User: The target is an SHSP domain-containing protein: MDDFDRRILEEFKELERQMGRMLRSSSLSRAIPMTSTSGWQPAVDVYETTEDIIVLMDTAGIEIKHLAITAENKRITVEGRRNLPKRGNVCCIHQLEIEMGYFKRTISFPVSVKFSEPAFSCQNGILEIRLPKENKSCSVP

The starting nanobody, with both chains numbered sequentially: EVQLVESGGGVVQPGGSLRLSCVASRITFSLNNMAWYRQTPGNQRDWLATILKGGLKMYADSVKGRFTVSRDNAKNTVYLQMNSLRPEDTALYYCRDLNTNYWGQGTLVTVSS

In silico complex, binder last:
Amino acid sequence: MDDFDRRILEEFKELERQMGRMLRSSSLSRAIPMTSTSGWQPAVDVYETTEDIIVLMDTAGIEIKHLAITAENKRITVEGRRNLPKRGNVCCIHQLEIEMGYFKRTISFPVSVKFSEPAFSCQNGILEIRLPKENKSCSVP
Amino acid sequence: EVQLVESGGGVVQPGGSLRLSCVASRITFSLNNMAWYRQTPGNQRDWLATILKGGLKMYADSVKGRFTVSRDNAKNTVYLQMNSLRPEDTALYYCRDLNTNYWGQGTLVTVSS
């Protein structure tokens, strides 16, 4: 991949990230009457290596004991609740951007994984779920 | 190194409930990441649920909503609460320490009318 193509891809990725933040903020600020049965959505990245599917989820401020993962075929569902510490006697609010409350997010993969041997870690509020693939090869676009 | 003892199995009617326990007998207890499996005759052991030391829980879709894993660190015990039991849940149930790969002896659950 030449440097020009790489720079263009990086600029698109940054634009997509900014749009994602704007859309989430817009939905929250407009109080759009959507079907909010799943609540807010934690940020998620999904990577594939030769051996594994790796799911990274931003779980900052979420107690791990309140997370539940359901494993199904080629997907997982993560649900939980983020509750921030009480803030005493609040008389007015000047800004609200931190998403809180119940969430439920389903994450799909293009390949089958082995749910009997998952690996988990949580460091600095990032939950990593590593799922070995049944077929040790990368997906072809 | 770690001895795991399952208990709470028995005979129950369809739709019934059972609570399985898994106790570590080592004096330096801190149950690590723990999982529940079951096995029927002639088949491989099926993974059911995992609970991490920190309390994160993971379930196989086949038991979602019916089974709940939990832990009581003060008692060195992991539990599997099984509700809405069906005849196909009849199996030998095992706990496993995922850090050491030690297995318990199993406790038998029979669901029959």

Advisor: All structures and outcomes here are computational predictions of the binding interface, not measurements.

User: Following M34V, how does the binder compare with the starting design?

Advisor: It is predicted to bind comparably. Neither methionine nor valine at this CDR1 position keeps contact with the target, and the start remains the baseline.

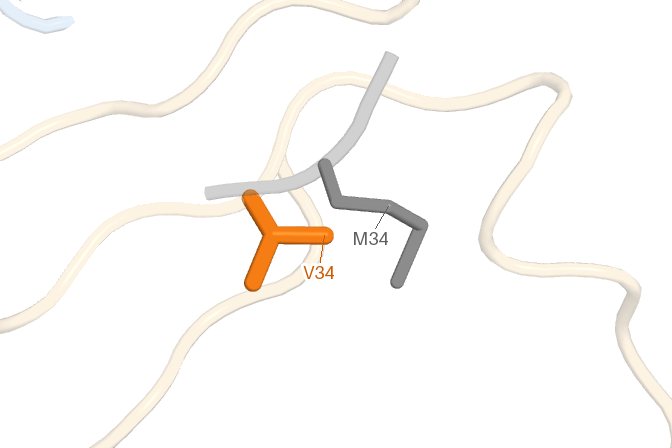
M34V, with the old side chain gray and the new orange; target residues, otherwise blue, are too distant to appear. Throughout, dashed lines are the polar contacts of just the one model drawn; the text goes by what most predictions agree on, which may be fewer bonds.

User: Does the binder bind better with N33M/G54M?

Advisor: Yes, far better in the prediction, and this becomes the baseline. In CDR1, Asn33 has no stable contact, whereas Met33 rests against target Pro118 and Phe120. In CDR2, Gly54 only grazes target Ile64 and Lys65, while Met54 packs against Ile64. Binder Lys57 also gains a hydrogen bond to the target's Lys65 backbone. Covering more hydrophobic surface probably helps, though neither edit can be credited alone.

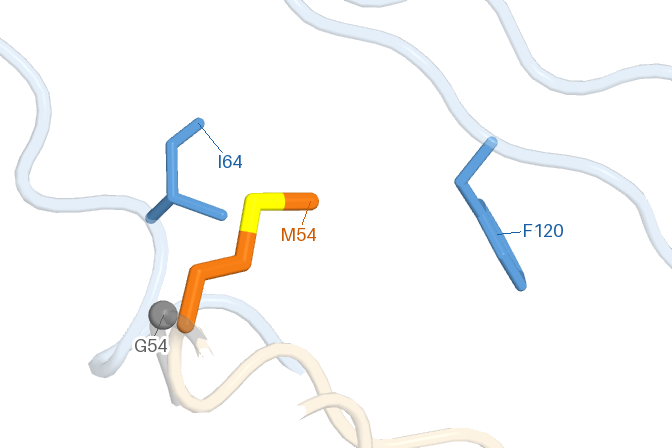
G54M beside target Ile64 and Phe120.

User: If we make G55P/L56S, do we lose affinity?

Advisor: Yes, predicted affinity falls sharply, and no reliable pose emerges. In the baseline, CDR2's Leu56 nestles among target Ile64, Leu67, Ile69 and Phe120. Small, polar serine probably cannot fill that space, and proline may distort the loop at Gly55.

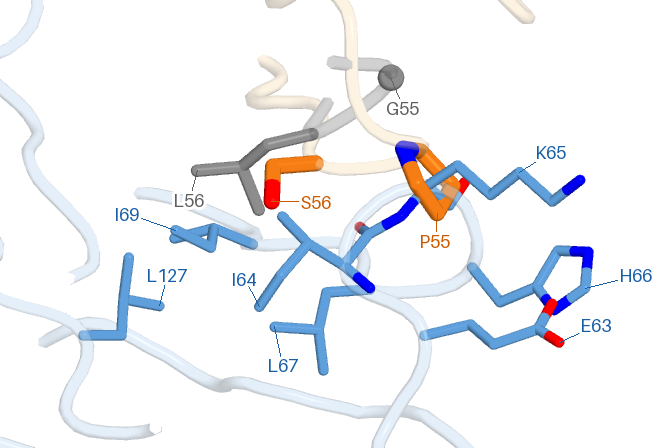
G55P/L56S overlaid on the baseline pose, near target Ile64, Lys65, Leu67 and Ile69.

User: Does L52F/Y59F make this a weaker binder?

Advisor: Yes, much weaker as modelled. In CDR2, Phe52 keeps leucine's contact with target Phe120 and adds Pro118, while Phe59 retains the backbone hydrogen bonds to target Ile69 and Ala71. However, binder Met54 and Leu56 lose target Ile64, and binder Lys57 loses its bond to target Lys65, suggesting that the loop shifts.

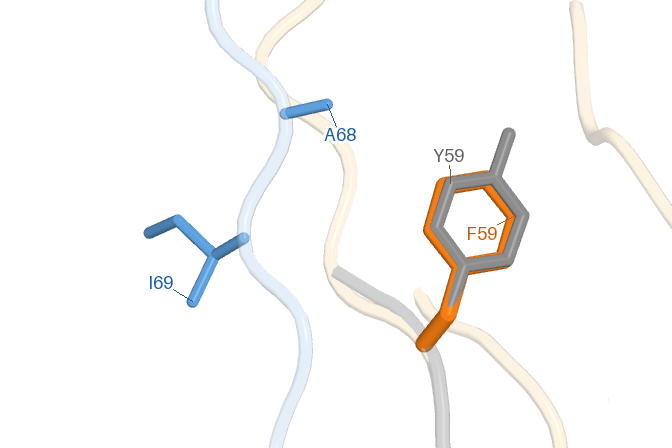
Y59F beside target Ala68 and Ile69.

User: Does K57P/Y59D weaken or strengthen binding?

Advisor: It greatly weakens predicted binding, leaving no dependable pose. Binder Lys57 and Tyr59 normally pair backbone to backbone with target Leu67, Ile69 and Ala71, like adjacent strands. Proline lacks an amide hydrogen and could break that pairing, though aspartate may also contribute.

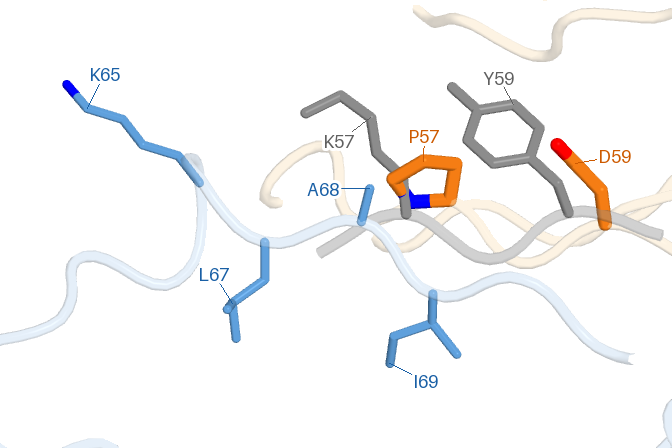
K57P/Y59D with target Lys65, Leu67, Ala68 and Ile69.

User: Following S30G, how does binding compare with the baseline?

Advisor: It is expected to be about the same. This CDR1 position makes no lasting target contact with either residue, and the edit is not kept.

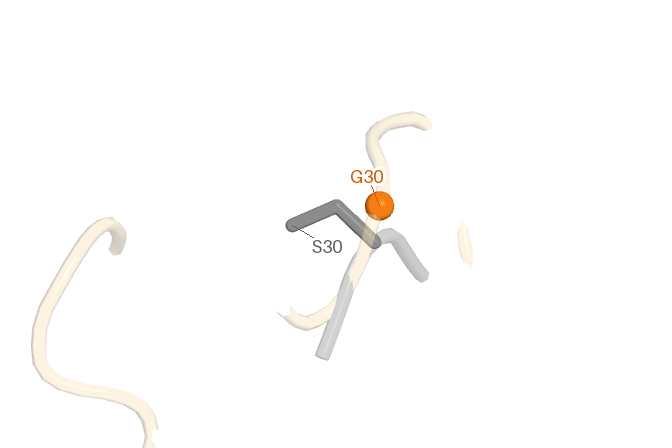
S30G, with no target residue near enough to draw.

User: Does the binder bind better with M33D/L56T?

Advisor: No, it is predicted to bind far worse. Asp33 gives up the packing against target Pro118 and Phe120. Thr56 trades leucine's hydrophobic contacts for a hydrogen bond to the target's Ile64 backbone. Binder Lys64 gains a bond to target Thr70, while binder Lys57 loses its bond to target Lys65. The new polar contacts apparently cannot replace the lost packing.

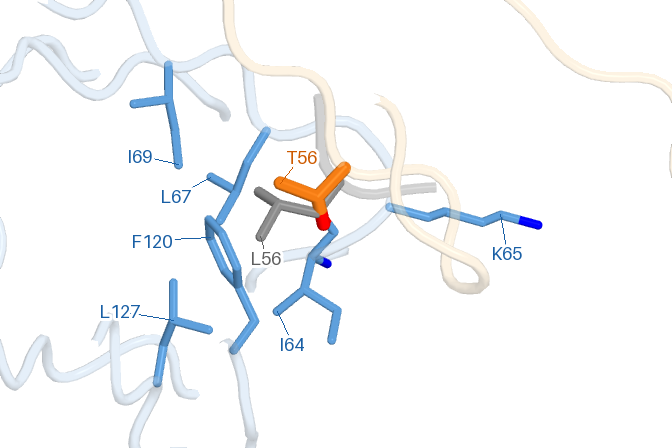
L56T among target Ile64, Leu67, Ile69 and Phe120.

User: If we make K57I/M58R, do we lose affinity?

Advisor: Yes, computed affinity drops steeply, and the binder cannot be placed with confidence. CDR2's Met58 ordinarily lies against target Ile69, Phe115 and Pro118, a nonpolar patch likely to disfavor arginine's charge. This trial cannot separate that from the effect of Ile57.

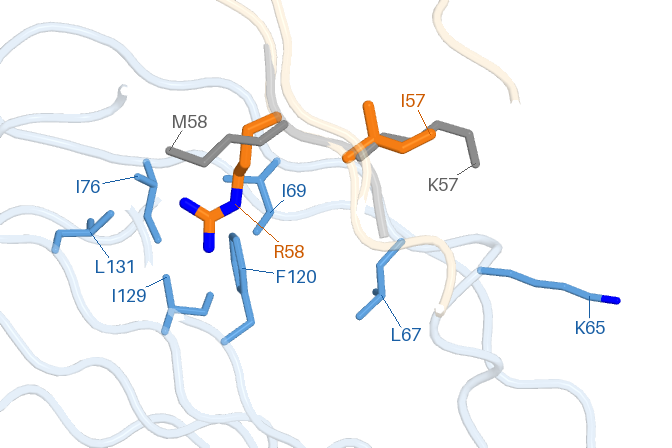
K57I/M58R overlaid on the baseline pose, near target Lys65, Leu67, Ile69 and Phe120.

User: Does G55L make this a weaker binder?

Advisor: Yes, far weaker in the prediction, with no trustworthy pose. Gly55 only brushes target Ile64 and Lys65, so lost contacts explain little. Leucine may crowd the loop or resist a backbone shape that glycine adopts easily.

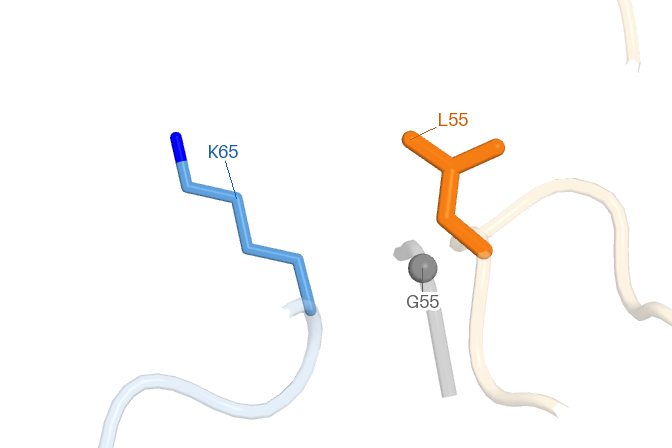
G55L beside target Lys65.

User: Does L52F/Y59H weaken or strengthen binding?

Advisor: It weakens modelled binding substantially. Phe52 again adds target Pro118, His59 keeps the backbone pairing, and binder Met58 gains target Phe120. Only binder Lys57's bond to target Lys65 disappears, so the contacts hardly explain so large a drop.

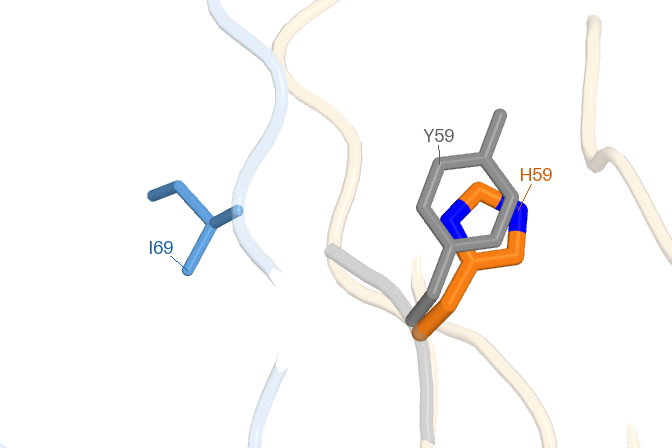
Y59H beside target Ile69.

User: Following F29S/L98R, how does binding compare with the baseline?

Advisor: It is predicted to be better, and both edits join the baseline. CDR1 position 29 has no persistent contact either way. In CDR3, Leu98 merely skims target Ser116, whereas Arg98 hydrogen-bonds to its backbone and lies against target Glu117. A positive charge near that glutamate plausibly helps, although an indirect effect of Ser29 remains possible.

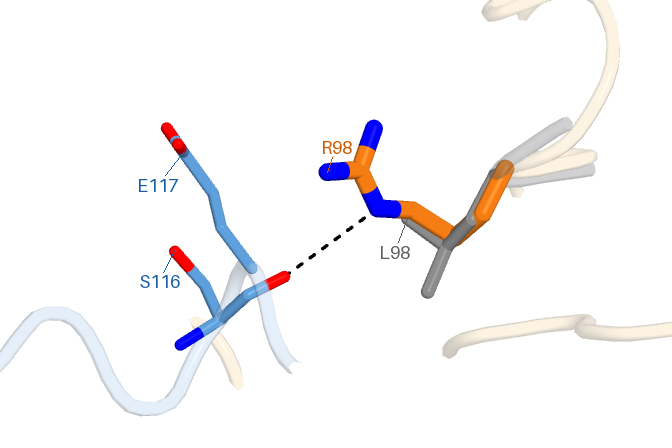
L98R with target Ser116 and Glu117.

User: Does the binder bind better with L52V/Y59G?

Advisor: No, far worse as computed. Val52 still touches target Phe120, Gly59 keeps its backbone bonds, and binder Thr50 and Met58 gain packing. But binder Met33 loses target Phe120, and binder Lys57 loses its bonds to target Lys65 and Leu67. The smaller side chains may support CDR2 less well.

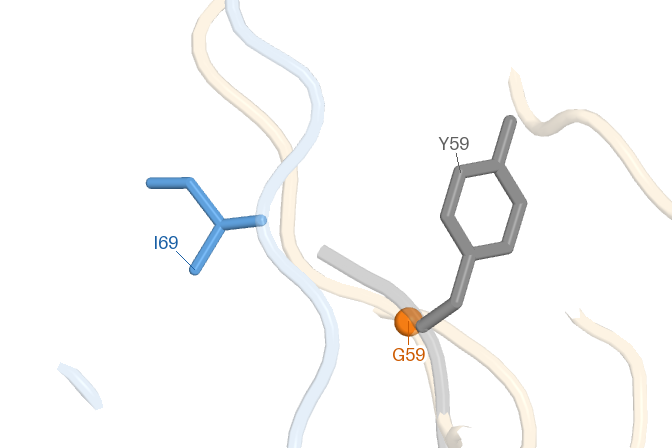
Y59G beside target Ile69.

User: If we make L52P, do we lose affinity?

Advisor: No, predicted affinity rises, and Pro52 enters the baseline. Like leucine, it contacts target Phe120, which binder Met54 and Met58 now also reach, with Met54 adding target Ser121. Binder Met33 loses target Pro118, and binder Arg98 loses its bond to target Ser116. Proline may shape CDR2 to fit around Phe120 well enough to outweigh those losses.

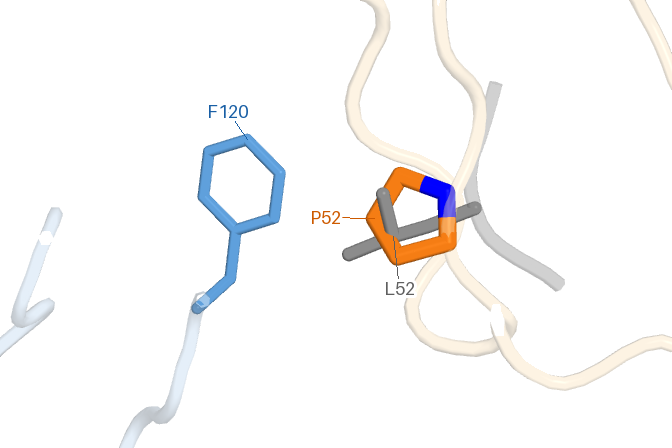
L52P beside target Phe120.

User: Does P52I/Y59I make this a weaker binder?

Advisor: Yes, it is expected to be much weaker. Both positions keep their contacts, but binder Met54 loses target Phe120 and Ser121, and binder Leu56 loses target Leu127. New contacts with target Ala71 and Ser116 do not appear to compensate. This fits a shaping role for proline, though Ile59 may share responsibility.

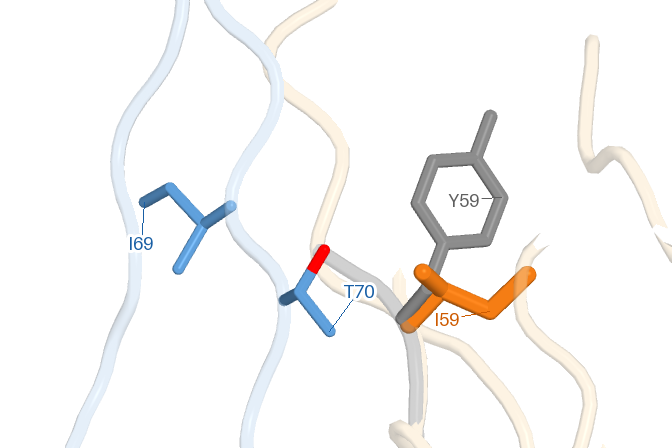
Y59I with target Ile69 and Thr70.

User: Does M54G/R98L weaken or strengthen binding?

Advisor: It severely weakens predicted binding, and no convincing pose remains. The edits remove Met54, which covers target Ile64, Phe120 and Ser121, and Arg98, which in this baseline forms a salt bridge with target Glu117 and bonds to the Pro118 backbone. Both restore starting residues, so losing the pose suggests that their effect depends on the other accumulated edits.

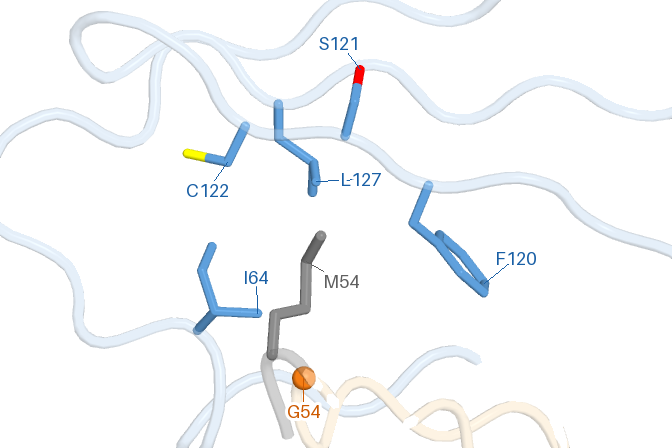
M54G with target Ile64, Phe120 and Ser121.

User: Following G55M/R96E, how does binding compare with the baseline?

Advisor: It is modelled as worse. Met55 packs against target Lys65, which glycine hardly reaches. In CDR3, however, Glu96 loses arginine's salt bridge to target Glu117. Binder Arg98 loses its own bridge too, and its hydrogen bond moves from target Pro118 to Ser116. Charge repulsion is a plausible cause, though the edits are not separated.

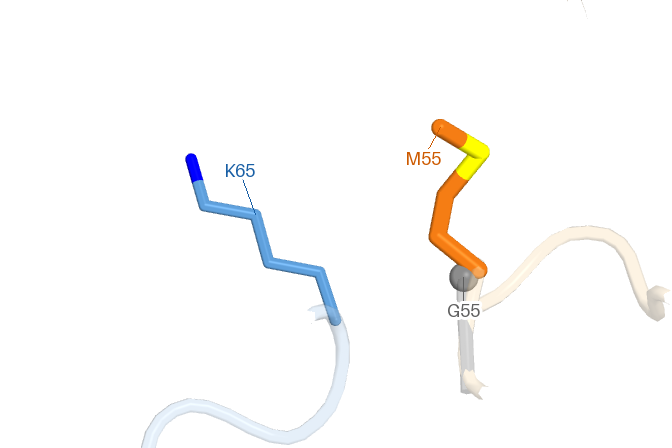
G55M beside target Lys65.

User: Does the binder bind better with L56Y/Y59F?

Advisor: No, predicted binding is far worse, without a reliable pose. Leu56 fits against target Ile64, Phe120 and Leu127, where tyrosine may be too bulky. Losing the hydroxyl of binder Tyr59 could also matter.

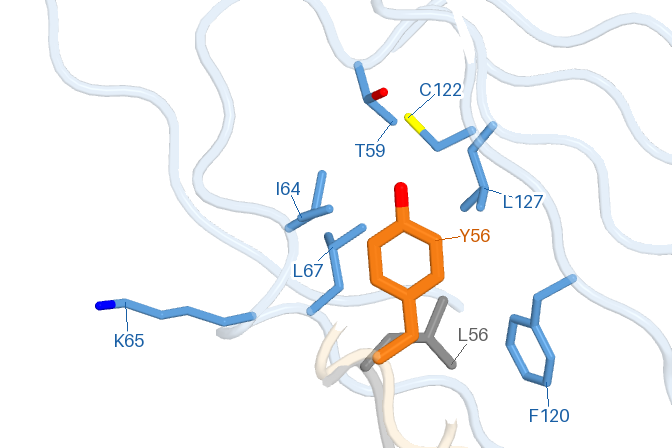
L56Y among target Ile64, Leu67, Phe120 and Leu127.

User: If we make P52L/M58Q, do we lose affinity?

Advisor: Yes, computed affinity falls a long way, and the pose becomes uncertain. P52L alone would simply restore the previous baseline, which has a defined pose, so that further loss points to Gln58. Its polar amide probably suits target Ile69, Phe115, Pro118 and Phe120 poorly compared with methionine.

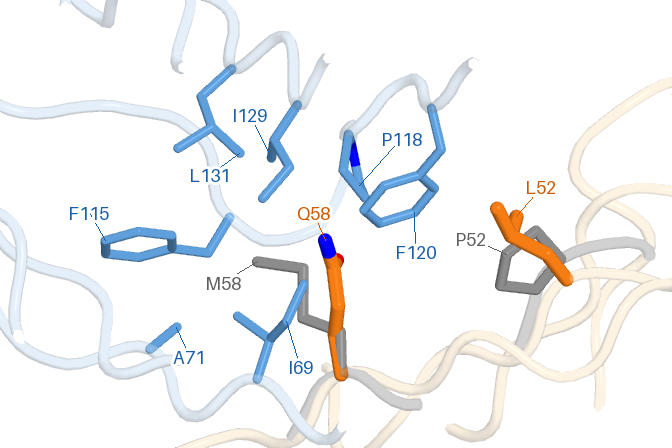
P52L/M58Q overlaid on the baseline pose, near target Ile69, Phe115, Pro118 and Phe120.

User: Which design is best overall, and what does this target want from a binder?

Advisor: The best carries F29S/N33M/L52P/G54M/L98R and is predicted to bind far better than the start: EVQLVESGGGVVQPGGSLRLSCVASRITSSLNMMAWYRQTPGNQRDWLATIPKMGLKMYADSVKGRFTVSRDNAKNTVYLQMNSLRPEDTALYYCRDRNTNYWGQGTLVTVSS

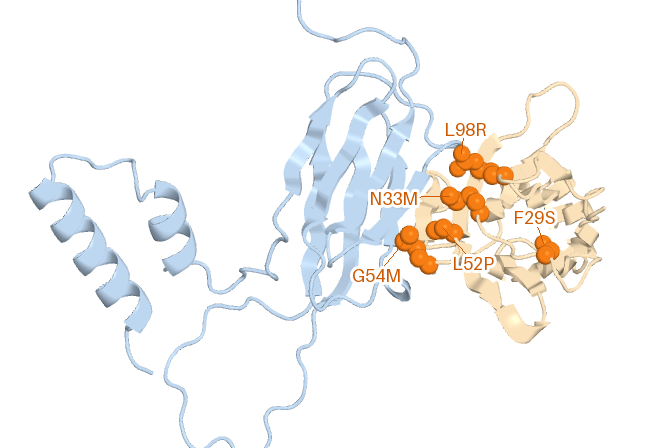
The final complex, with the target pale blue, the binder pale orange and the changed side chains as orange spheres.

The predictions favor a CDR2 whose backbone pairs with target Leu67, Ile69 and Ala71 through binder Lys57 and Tyr59, extended by framework Asp61. Beside it, they favor nonpolar side chains around target Phe120: binder Met33, Met54, Leu56 and Met58, with compact Pro52. Framework Trp47 adds packing against target Ala71 and Phe115, while binder Arg96 and Arg98 supply positive charge for target Glu117.

They disfavor polar replacements at binder positions 33, 56 and 58, aromatic bulk at 52 or 56, proline at 57 and negative charge at 96, although most of that evidence comes from paired edits. They also favor keeping binder Gly55 and Tyr59: every variant replacing either fares worse, though Tyr59 is never changed alone.